The target is a DUF7660 family protein from Nostocaceae.

Target sequence: MEEHTVSSRQELAQYIRAMREDLLANPDEWENITLDSYLEALAAYVQDINNLSKNIQIQLDTEQPSWQLFADLLAGAAIYE

Starting nanobody, numbered sequentially along the chain: QVQLQESGGGLVQAGGSLRLSCAASGQTRGINAIGWFRQAPGKEREFVALIFRRTGSTYYADSVQGRFTISRDNAETTVYLQMNSLKPEDTAVYYCAAYEAGYRTGRNEWRYWGQGTQVTVSS

Structure prediction before any mutation:
Amino acid sequence: MEEHTVSSRQELAQYIRAMREDLLANPDEWENITLDSYLEALAAYVQDINNLSKNIQIQLDTEQPSWQLFADLLAGAAIYE
Amino acid sequence: QVQLQESGGGLVQAGGSLRLSCAASGQTRGINAIGWFRQAPGKEREFVALIFRRTGSTYYADSVQGRFTISRDNAETTVYLQMNSLKPEDTAVYYCAAYEAGYRTGRNEWRYWGQGTQVTVSS
Repeated sequence: MEEHTVSSRQELAQYIRAMREDLLANPDEWENITLDSYLEALAAYVQDINNLSKNIQIQLDTEQPSWQLFADLLAGAAIYE
Repeated sequence: QVQLQESGGGLVQAGGSLRLSCAASGQTRGINAIGWFRQAPGKEREFVALIFRRTGSTYYADSVQGRFTISRDNAETTVYLQMNSLKPEDTAVYYCAAYEAGYRTGRNEWRYWGQGTQVTVSS
């Protein structure tokens, strides 16, 4: 089962814990490994993801986020340079 | 630099199935999603499906929802598009694309594209 099934508050918390474990085990795969750099990247990525939705006509409503979208944003910020 | 190579296109009868493959090579750092687009003769290129790299979550255009499935092989950098219940309206050149996201570079775009693979659905 792919992790795209983050569909609840509890599953989001589990996904975030998995992200922490991934950072600890594989820090070289992350662009943003400090809290400062991660928060900067996260804010930028949240603002910039709107470009993705504008370029495609899909049911990805960045103004009415699902639990899965929160997971997608958190995960993307780890590698957002 | 990322290079994308599609394969699996061809001629199929309506109601049939095809599976497209997109092999990615090169430096994938900064790539947030891989997707499929298609362009029929005389029409604008349109979005088909995407998969987010980190989460594996998938999103589909309404016109293909329930018929097409995007997936990937985690052991390799290959993304697939399984196309079922094909219709003549699905006839197009299908392109694989990679979405680059980077705030330092200002890049937030589908930057890398394959050469395309032809899918023809006969009635």

Every structure and binding outcome here is a computed prediction, with no affinity measurement behind it.

Q: Binder F52 rests on target L52 and D72, while binder Y103 hydrogen-bonds to target E40 and lies against A41, A44, Y80 and E81. Do F52→Y and Y103→A compromise binding?

A: Yes, predicted binding is weaker, and no reliable pose emerges. Losing the broad ring contact at 103 is a plausible cause, though neither swap is tested alone. The starting design remains the parent, the best design so far.

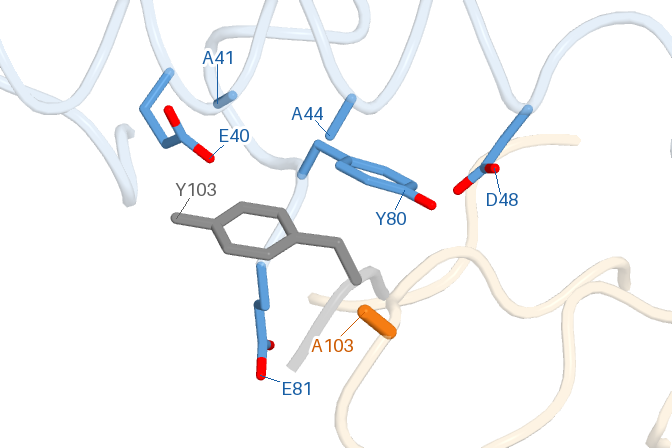
Y103→A near target E40, A44, Y80 and E81, with the old side chain gray, the new one orange and target residues blue. In every panel, a dashed line is a polar contact in that particular model; the discussion ignores those that don't recur across predictions.

Q: The next mutant carries N32→L, R54→M, G56→Y and S57→Q. In the parent, N32 hydrogen-bonds to target Y45, R54 pairs with target D22, G56 grazes target H4, and S57 hydrogen-bonds to target D72. Does the mutant at least match the parent?

A: Yes, it is predicted to surpass it, and becomes the parent. L32 meets target I79 and Y80, and M54 meets target W30, A75 and I79. Y56 covers the target's first three residues, and Q57 hydrogen-bonds to target Q68. Nonpolar side chains may suit the greasy surface around I79, but the credit cannot be divided.

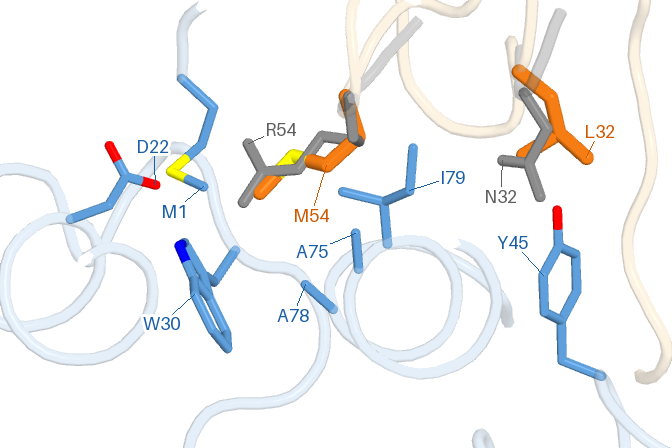
R54→M and N32→L among target D22, W30, Y45, A75 and I79.

Q: Binder T55 skims target residues including Y15, D72 and A75, Y56 covers target M1 to E3, and G102 grazes target Y80 and E81. Do T55→I, Y56→W and G102→L weaken or strengthen binding?

A: They weaken it in the model and are dropped. I55 presses on target Y15, D72 and A75, W56 on M1 and H4, and L102 on E81. However, binder Y103 and R104 lose packing against target E40 and E81, suggesting that leucine disturbs their loop.

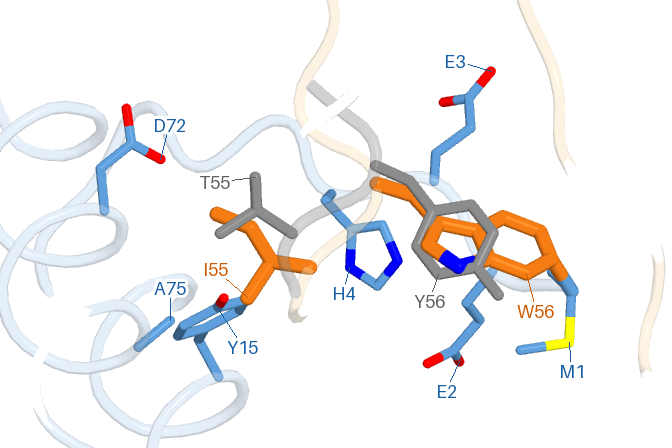
T55→I and Y56→W beside target M1, H4, Y15, D72 and A75.

Q: Binder Y59 touches target I58, T105 has no steady partner, and N108 touches target L52 and N55. True or false: Y59→L, T105→I and N108→W make a weaker binder.

A: False, predicted binding is stronger, and this becomes the parent. L59 touches target L60, while I105 stays unengaged. W108 lies against target D48 and N51, hydrogen-bonds to Y80 and makes a backbone hydrogen bond with N55. Tryptophan's broad ring and hydrogen-bond donor may suit this partly polar patch.

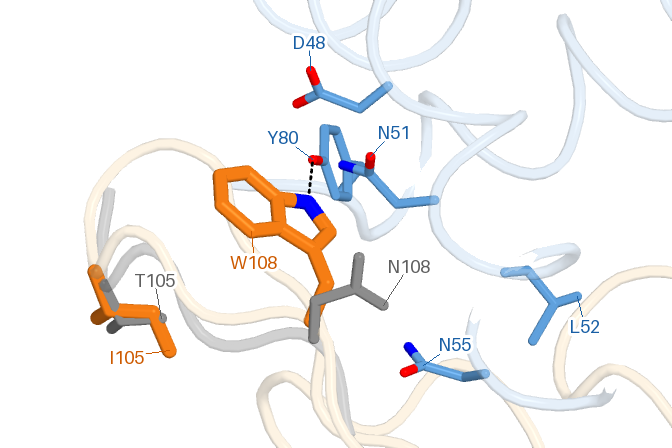
N108→W and T105→I with target D48, N51, L52, N55 and Y80.

Q: Binder T55 brushes target Y15, D72 and A75, and Y56 now leans on target H4. True or false: T55→S with Y56→G strengthens binding.

A: True, modelled binding improves, and both swaps are kept. S55 lightly touches target M1, E2, Y15 and A75, and G56 has no lasting contact. The contacts do not explain the gain, though smaller residues might ease this CDR2 turn.

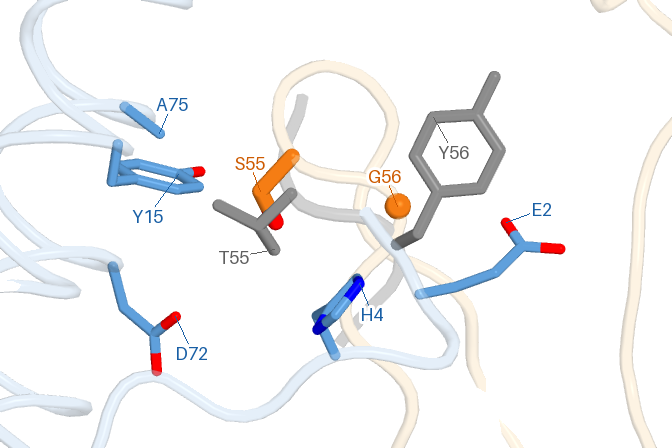
T55→S and Y56→G near target E2, H4, Y15, D72 and A75.

Q: Binder F52 contacts target L52, G102 grazes target Y80 and E81, and Y103 sits against target E40, A44, Y80 and E81. Do F52→V, G102→N and Y103→W improve the fit?

A: No, predicted binding is far worse, with no dependable pose, so the parent stands. Valine may leave a gap, or the larger residues may distort CDR3.

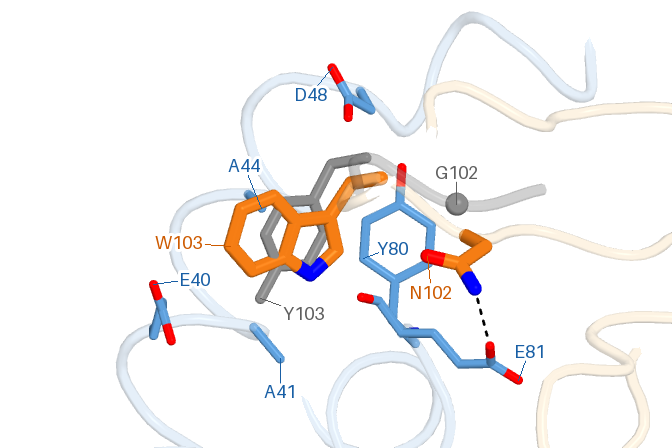
Y103→W and G102→N beside target E40, A44, Y80 and E81.

Q: Binder R29 forms salt bridges with target E31 and E81, G56 is unengaged, and Y103 spans target E40, A44, Y80 and E81. Tell me if R29→K, G56→P and Y103→R compromise binding.

A: Yes, severely in the prediction, and none is kept. K29 retains both salt bridges, P56 grazes target H4, and R103 forms a salt bridge with target E40. Meanwhile, binder L32 loses target Y80 and binder M54 loses target A78. Charge pairing apparently does not make up for altered packing or a stiffer turn.

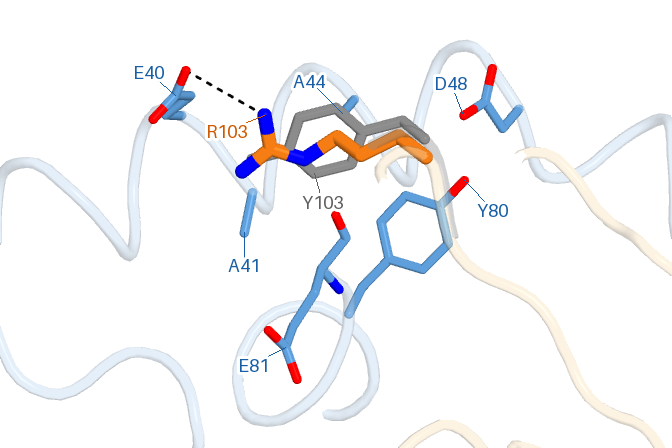
Y103→R among target E40, A44, Y80 and E81.

Q: Binder F52 and Y99 both contact target L52, Y99 also reaches target N55, and Y103 occupies its site by target E40 and E81. I need a binder at least as good as the parent. Does the F52→M, Y99→W, Y103→D mutant clear that bar?

A: No, it is predicted to fall far short, and cannot be placed reliably. Aspartate near two target glutamates could be repelled, although the other swaps may also hurt.

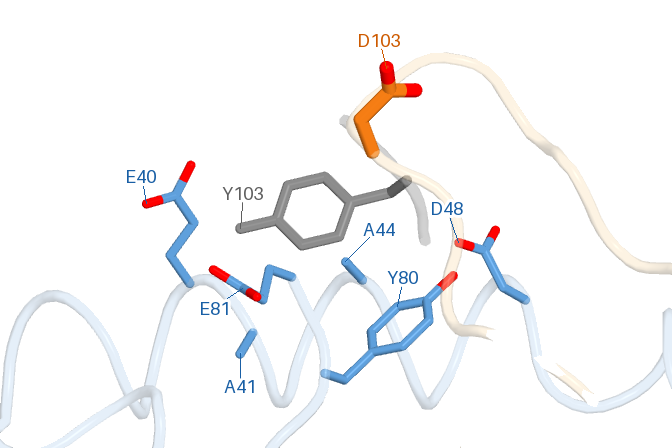
Y103→D, overlaid on the parent's pose, near target E40, D48, Y80 and E81.

Q: Binder W108 lies against target D48 and N51 and hydrogen-bonds with N55 and Y80. Does W108→N alone weaken or strengthen binding?

A: It weakens computed binding, so tryptophan stays. N108 touches target L52 and N55 and keeps the backbone hydrogen bond, but loses D48, N51 and Y80. This single reversal shows that W108 contributes, probably through its longer reach across the patch.

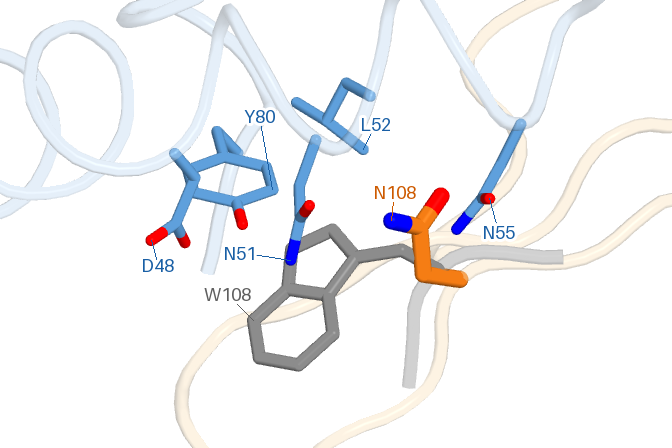
W108→N with target D48, N51, L52, N55 and Y80.

Q: Binder I31 grazes target I79 and binder R53 rests on it, while the binder's I51 and G56 have no steady partners. True or false: I31→L, I51→P, R53→S and G56→S make a weaker binder.

A: True, it is predicted to be much weaker, and no trustworthy pose results. Proline may disrupt the strand leading into CDR2, and serine may be too short to reach target I79.

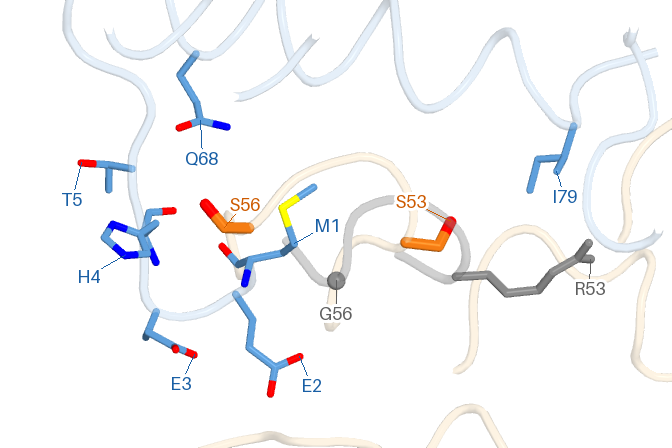
R53→S and G56→S, overlaid on the parent's pose, with target M1 to T5, Q68 and I79.

Q: Binder G102 only brushes target Y80 and E81. True or false: G102→A strengthens binding.

A: False, predicted binding gets far weaker, and glycine stays. A102 presses on target E81, but binder Y103 loses target E40, and binder L32 trades target Y80 for Y45. One added methyl group is enough, suggesting that this loop needs glycine's backbone freedom or lack of a side chain.

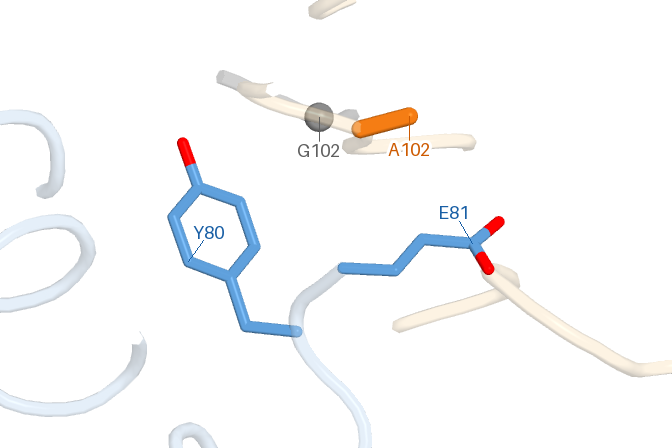
G102→A beside target Y80 and E81.

Q: Binder G102 and Y103 adjoin target Y80 and E81, and R104 makes a salt bridge with target E40 and a backbone hydrogen bond with E81. Do G102→L, Y103→F and R104→L improve complementarity?

A: No, modelled binding worsens sharply, leaving no credible pose. The mutant gives up glycine, a hydroxyl and a positive charge together. Judging by G102→A, the first loss could be enough.

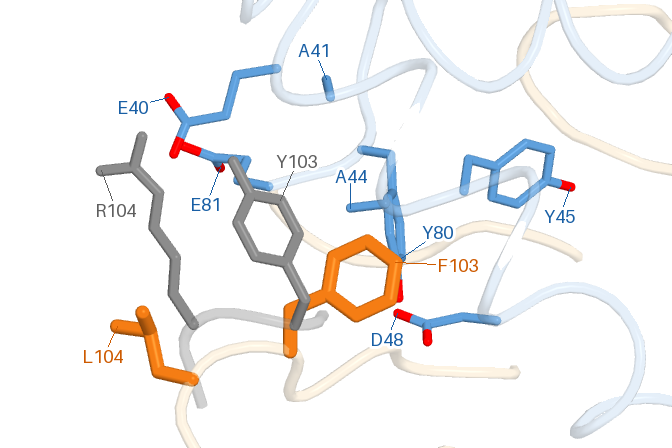
Y103→F and R104→L, overlaid on the parent's pose, near target E40, A44, Y80 and E81.

Q: Binder R29 bridges target E31 and E81, whereas binder I51 makes no lasting contact. Do R29→S and I51→Y compromise binding?

A: Yes, the predicted loss is large. Neither new residue engages the target, the pose shifts, and binder F47 and L50 lose contacts along target L52, I56 and I58. Serine may remove a charged anchor, or the bulky tyrosine may disturb the nanobody itself.

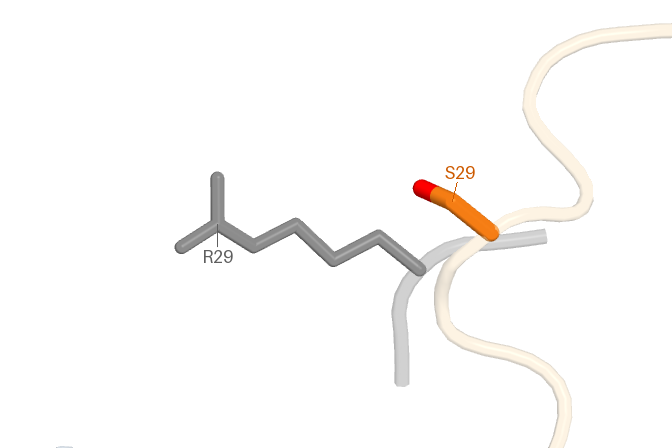
R29→S, with the parent overlaid on the mutant's pose and no target residue near enough to draw.

Q: Binder W108 engages target D48, N51, N55 and Y80, and W110 rests on target N55 and I56. Is a mutant with W108→S and W110→F at least as good as the parent?

A: No, it falls short in the prediction. S108 hydrogen-bonds with target D48, N51 and N55, and F110 touches target L52, N55 and I56. The bond to target Y80 disappears, as does the salt bridge from binder R104 to target E40. As with W108→N, a small polar residue seems a poor substitute for the ring, though F110 may share the blame.

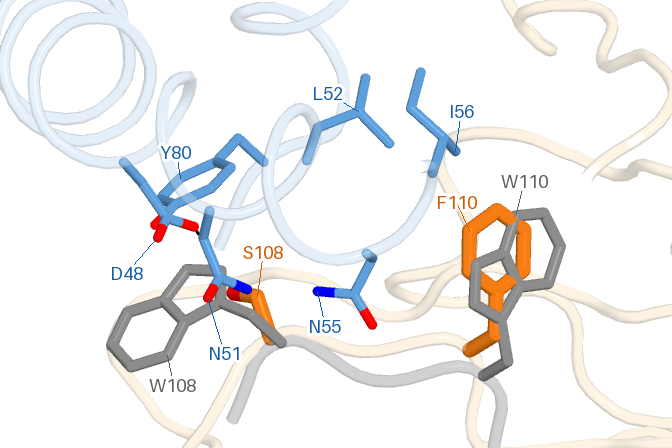
W108→S and W110→F among target D48, N51, N55, I56 and Y80.

Q: Binder R53 leans on target I79, while Y103 and R104 both engage target E40 and E81. Do R53→V, Y103→H and R104→N weaken or strengthen binding?

A: They greatly weaken predicted binding. The pose moves, none of the new residues holds a contact, and binder R29 loses its salt bridge to target E81. The shorter side chains probably lack the reach and charge this acidic site favors.

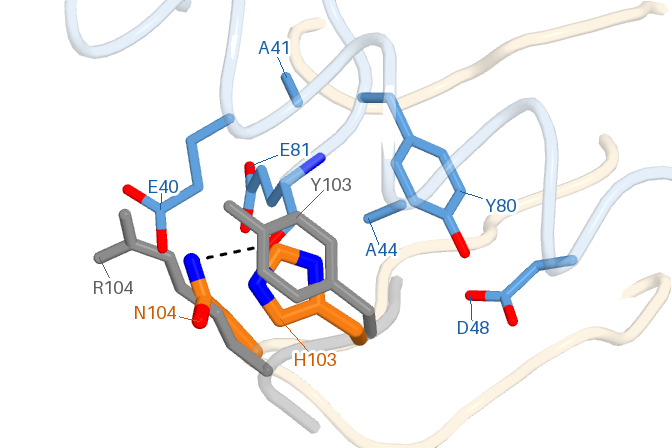
Y103→H and R104→N with target E40, A44, Y80 and E81.

Q: Binder L50 touches target L52 and I56, M54 nestles among target W30, A75, A78 and I79, and Y103 lies against target E40, A44, Y80 and E81. True or false: L50→Y, M54→I and Y103→F make a weaker binder.

A: True, computed binding is far weaker, with no settled pose, and the parent is again unchanged. Crowding at 50, branching at 54 or the missing hydroxyl at 103 could each contribute.

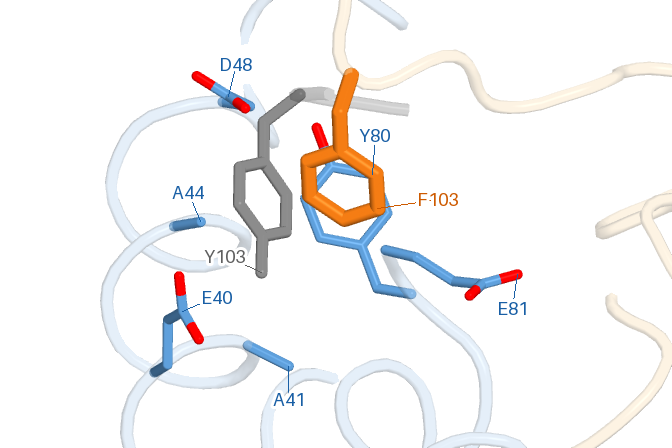
Y103→F, overlaid on the parent's pose, beside target E40, A44, Y80 and E81.

Q: Binder L59 now only grazes target I56 and L60. True or false: L59→Y, which restores the starting residue, strengthens binding.

A: True, predicted binding improves, and the swap is kept. Y59 rests on target I58. Binder L50 gains target I58 but loses L52, binder F52 gains target I56, and binder F47 moves to target Q57. The ring probably fills this nonpolar patch better, so Y59→L may have been carried earlier by its companion swaps.

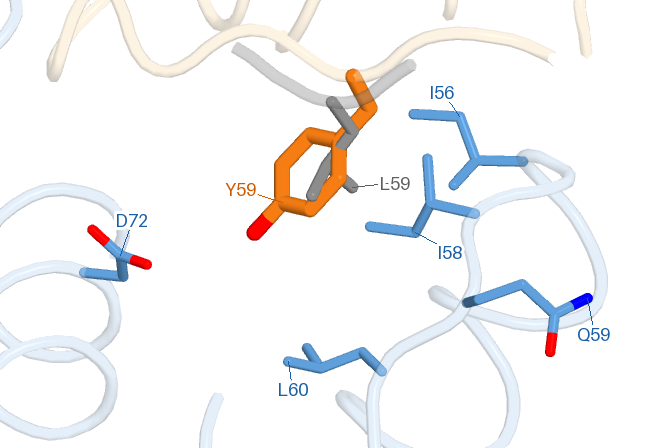
L59→Y near target I56, I58, L60 and D72.

This last mutant is the best overall, with a confidently modelled interface and far better predicted binding than the start. It carries N32→L, R54→M, T55→S, S57→Q, T105→I and N108→W.

Final sequence: QVQLQESGGGLVQAGGSLRLSCAASGQTRGILAIGWFRQAPGKEREFVALIFRMSGQTYYADSVQGRFTISRDNAETTVYLQMNSLKPEDTAVYYCAAYEAGYRIGRWEWRYWGQGTQVTVSS

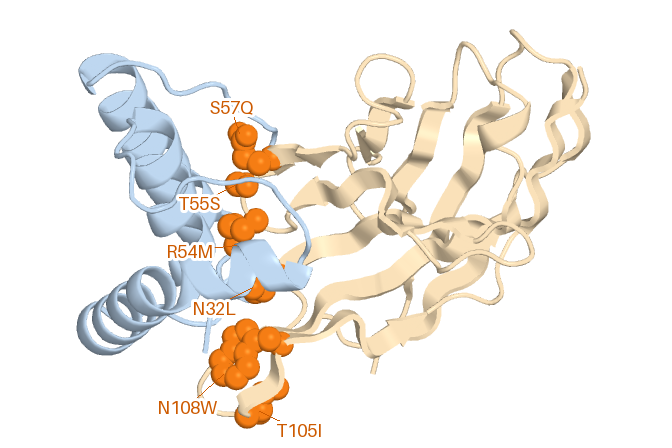
The final complex, with the target pale blue, the binder pale orange and side chains that differ from the start as orange spheres.

The predictions favor a binder that meets the target's acidic residues with positive charge: R29 at target E31 and E81, and R104 at target E40. Beside R104, they favor glycine at 102 and tyrosine at 103, its ring against target A44, Y80 and E81. Every mutant replacing Y103 fares worse, although none changes it alone.

Elsewhere they favor nonpolar side chains: L32 and M54 around target I79, and L50, F52, Y59, Y99 and W110 along target L52, I56 and I58. W108 adds a large ring that hydrogen-bonds to target Y80, and small residues suit binder positions 55 and 56. Single swaps support G102, W108 and Y59, while the other preferences rest on grouped swaps and modelled contacts.

The predictions argue against any side chain at binder position 102 and small polar residues at 108. Less certainly, they also disfavor proline in CDR2 and removal of the arginines that face the target's glutamates.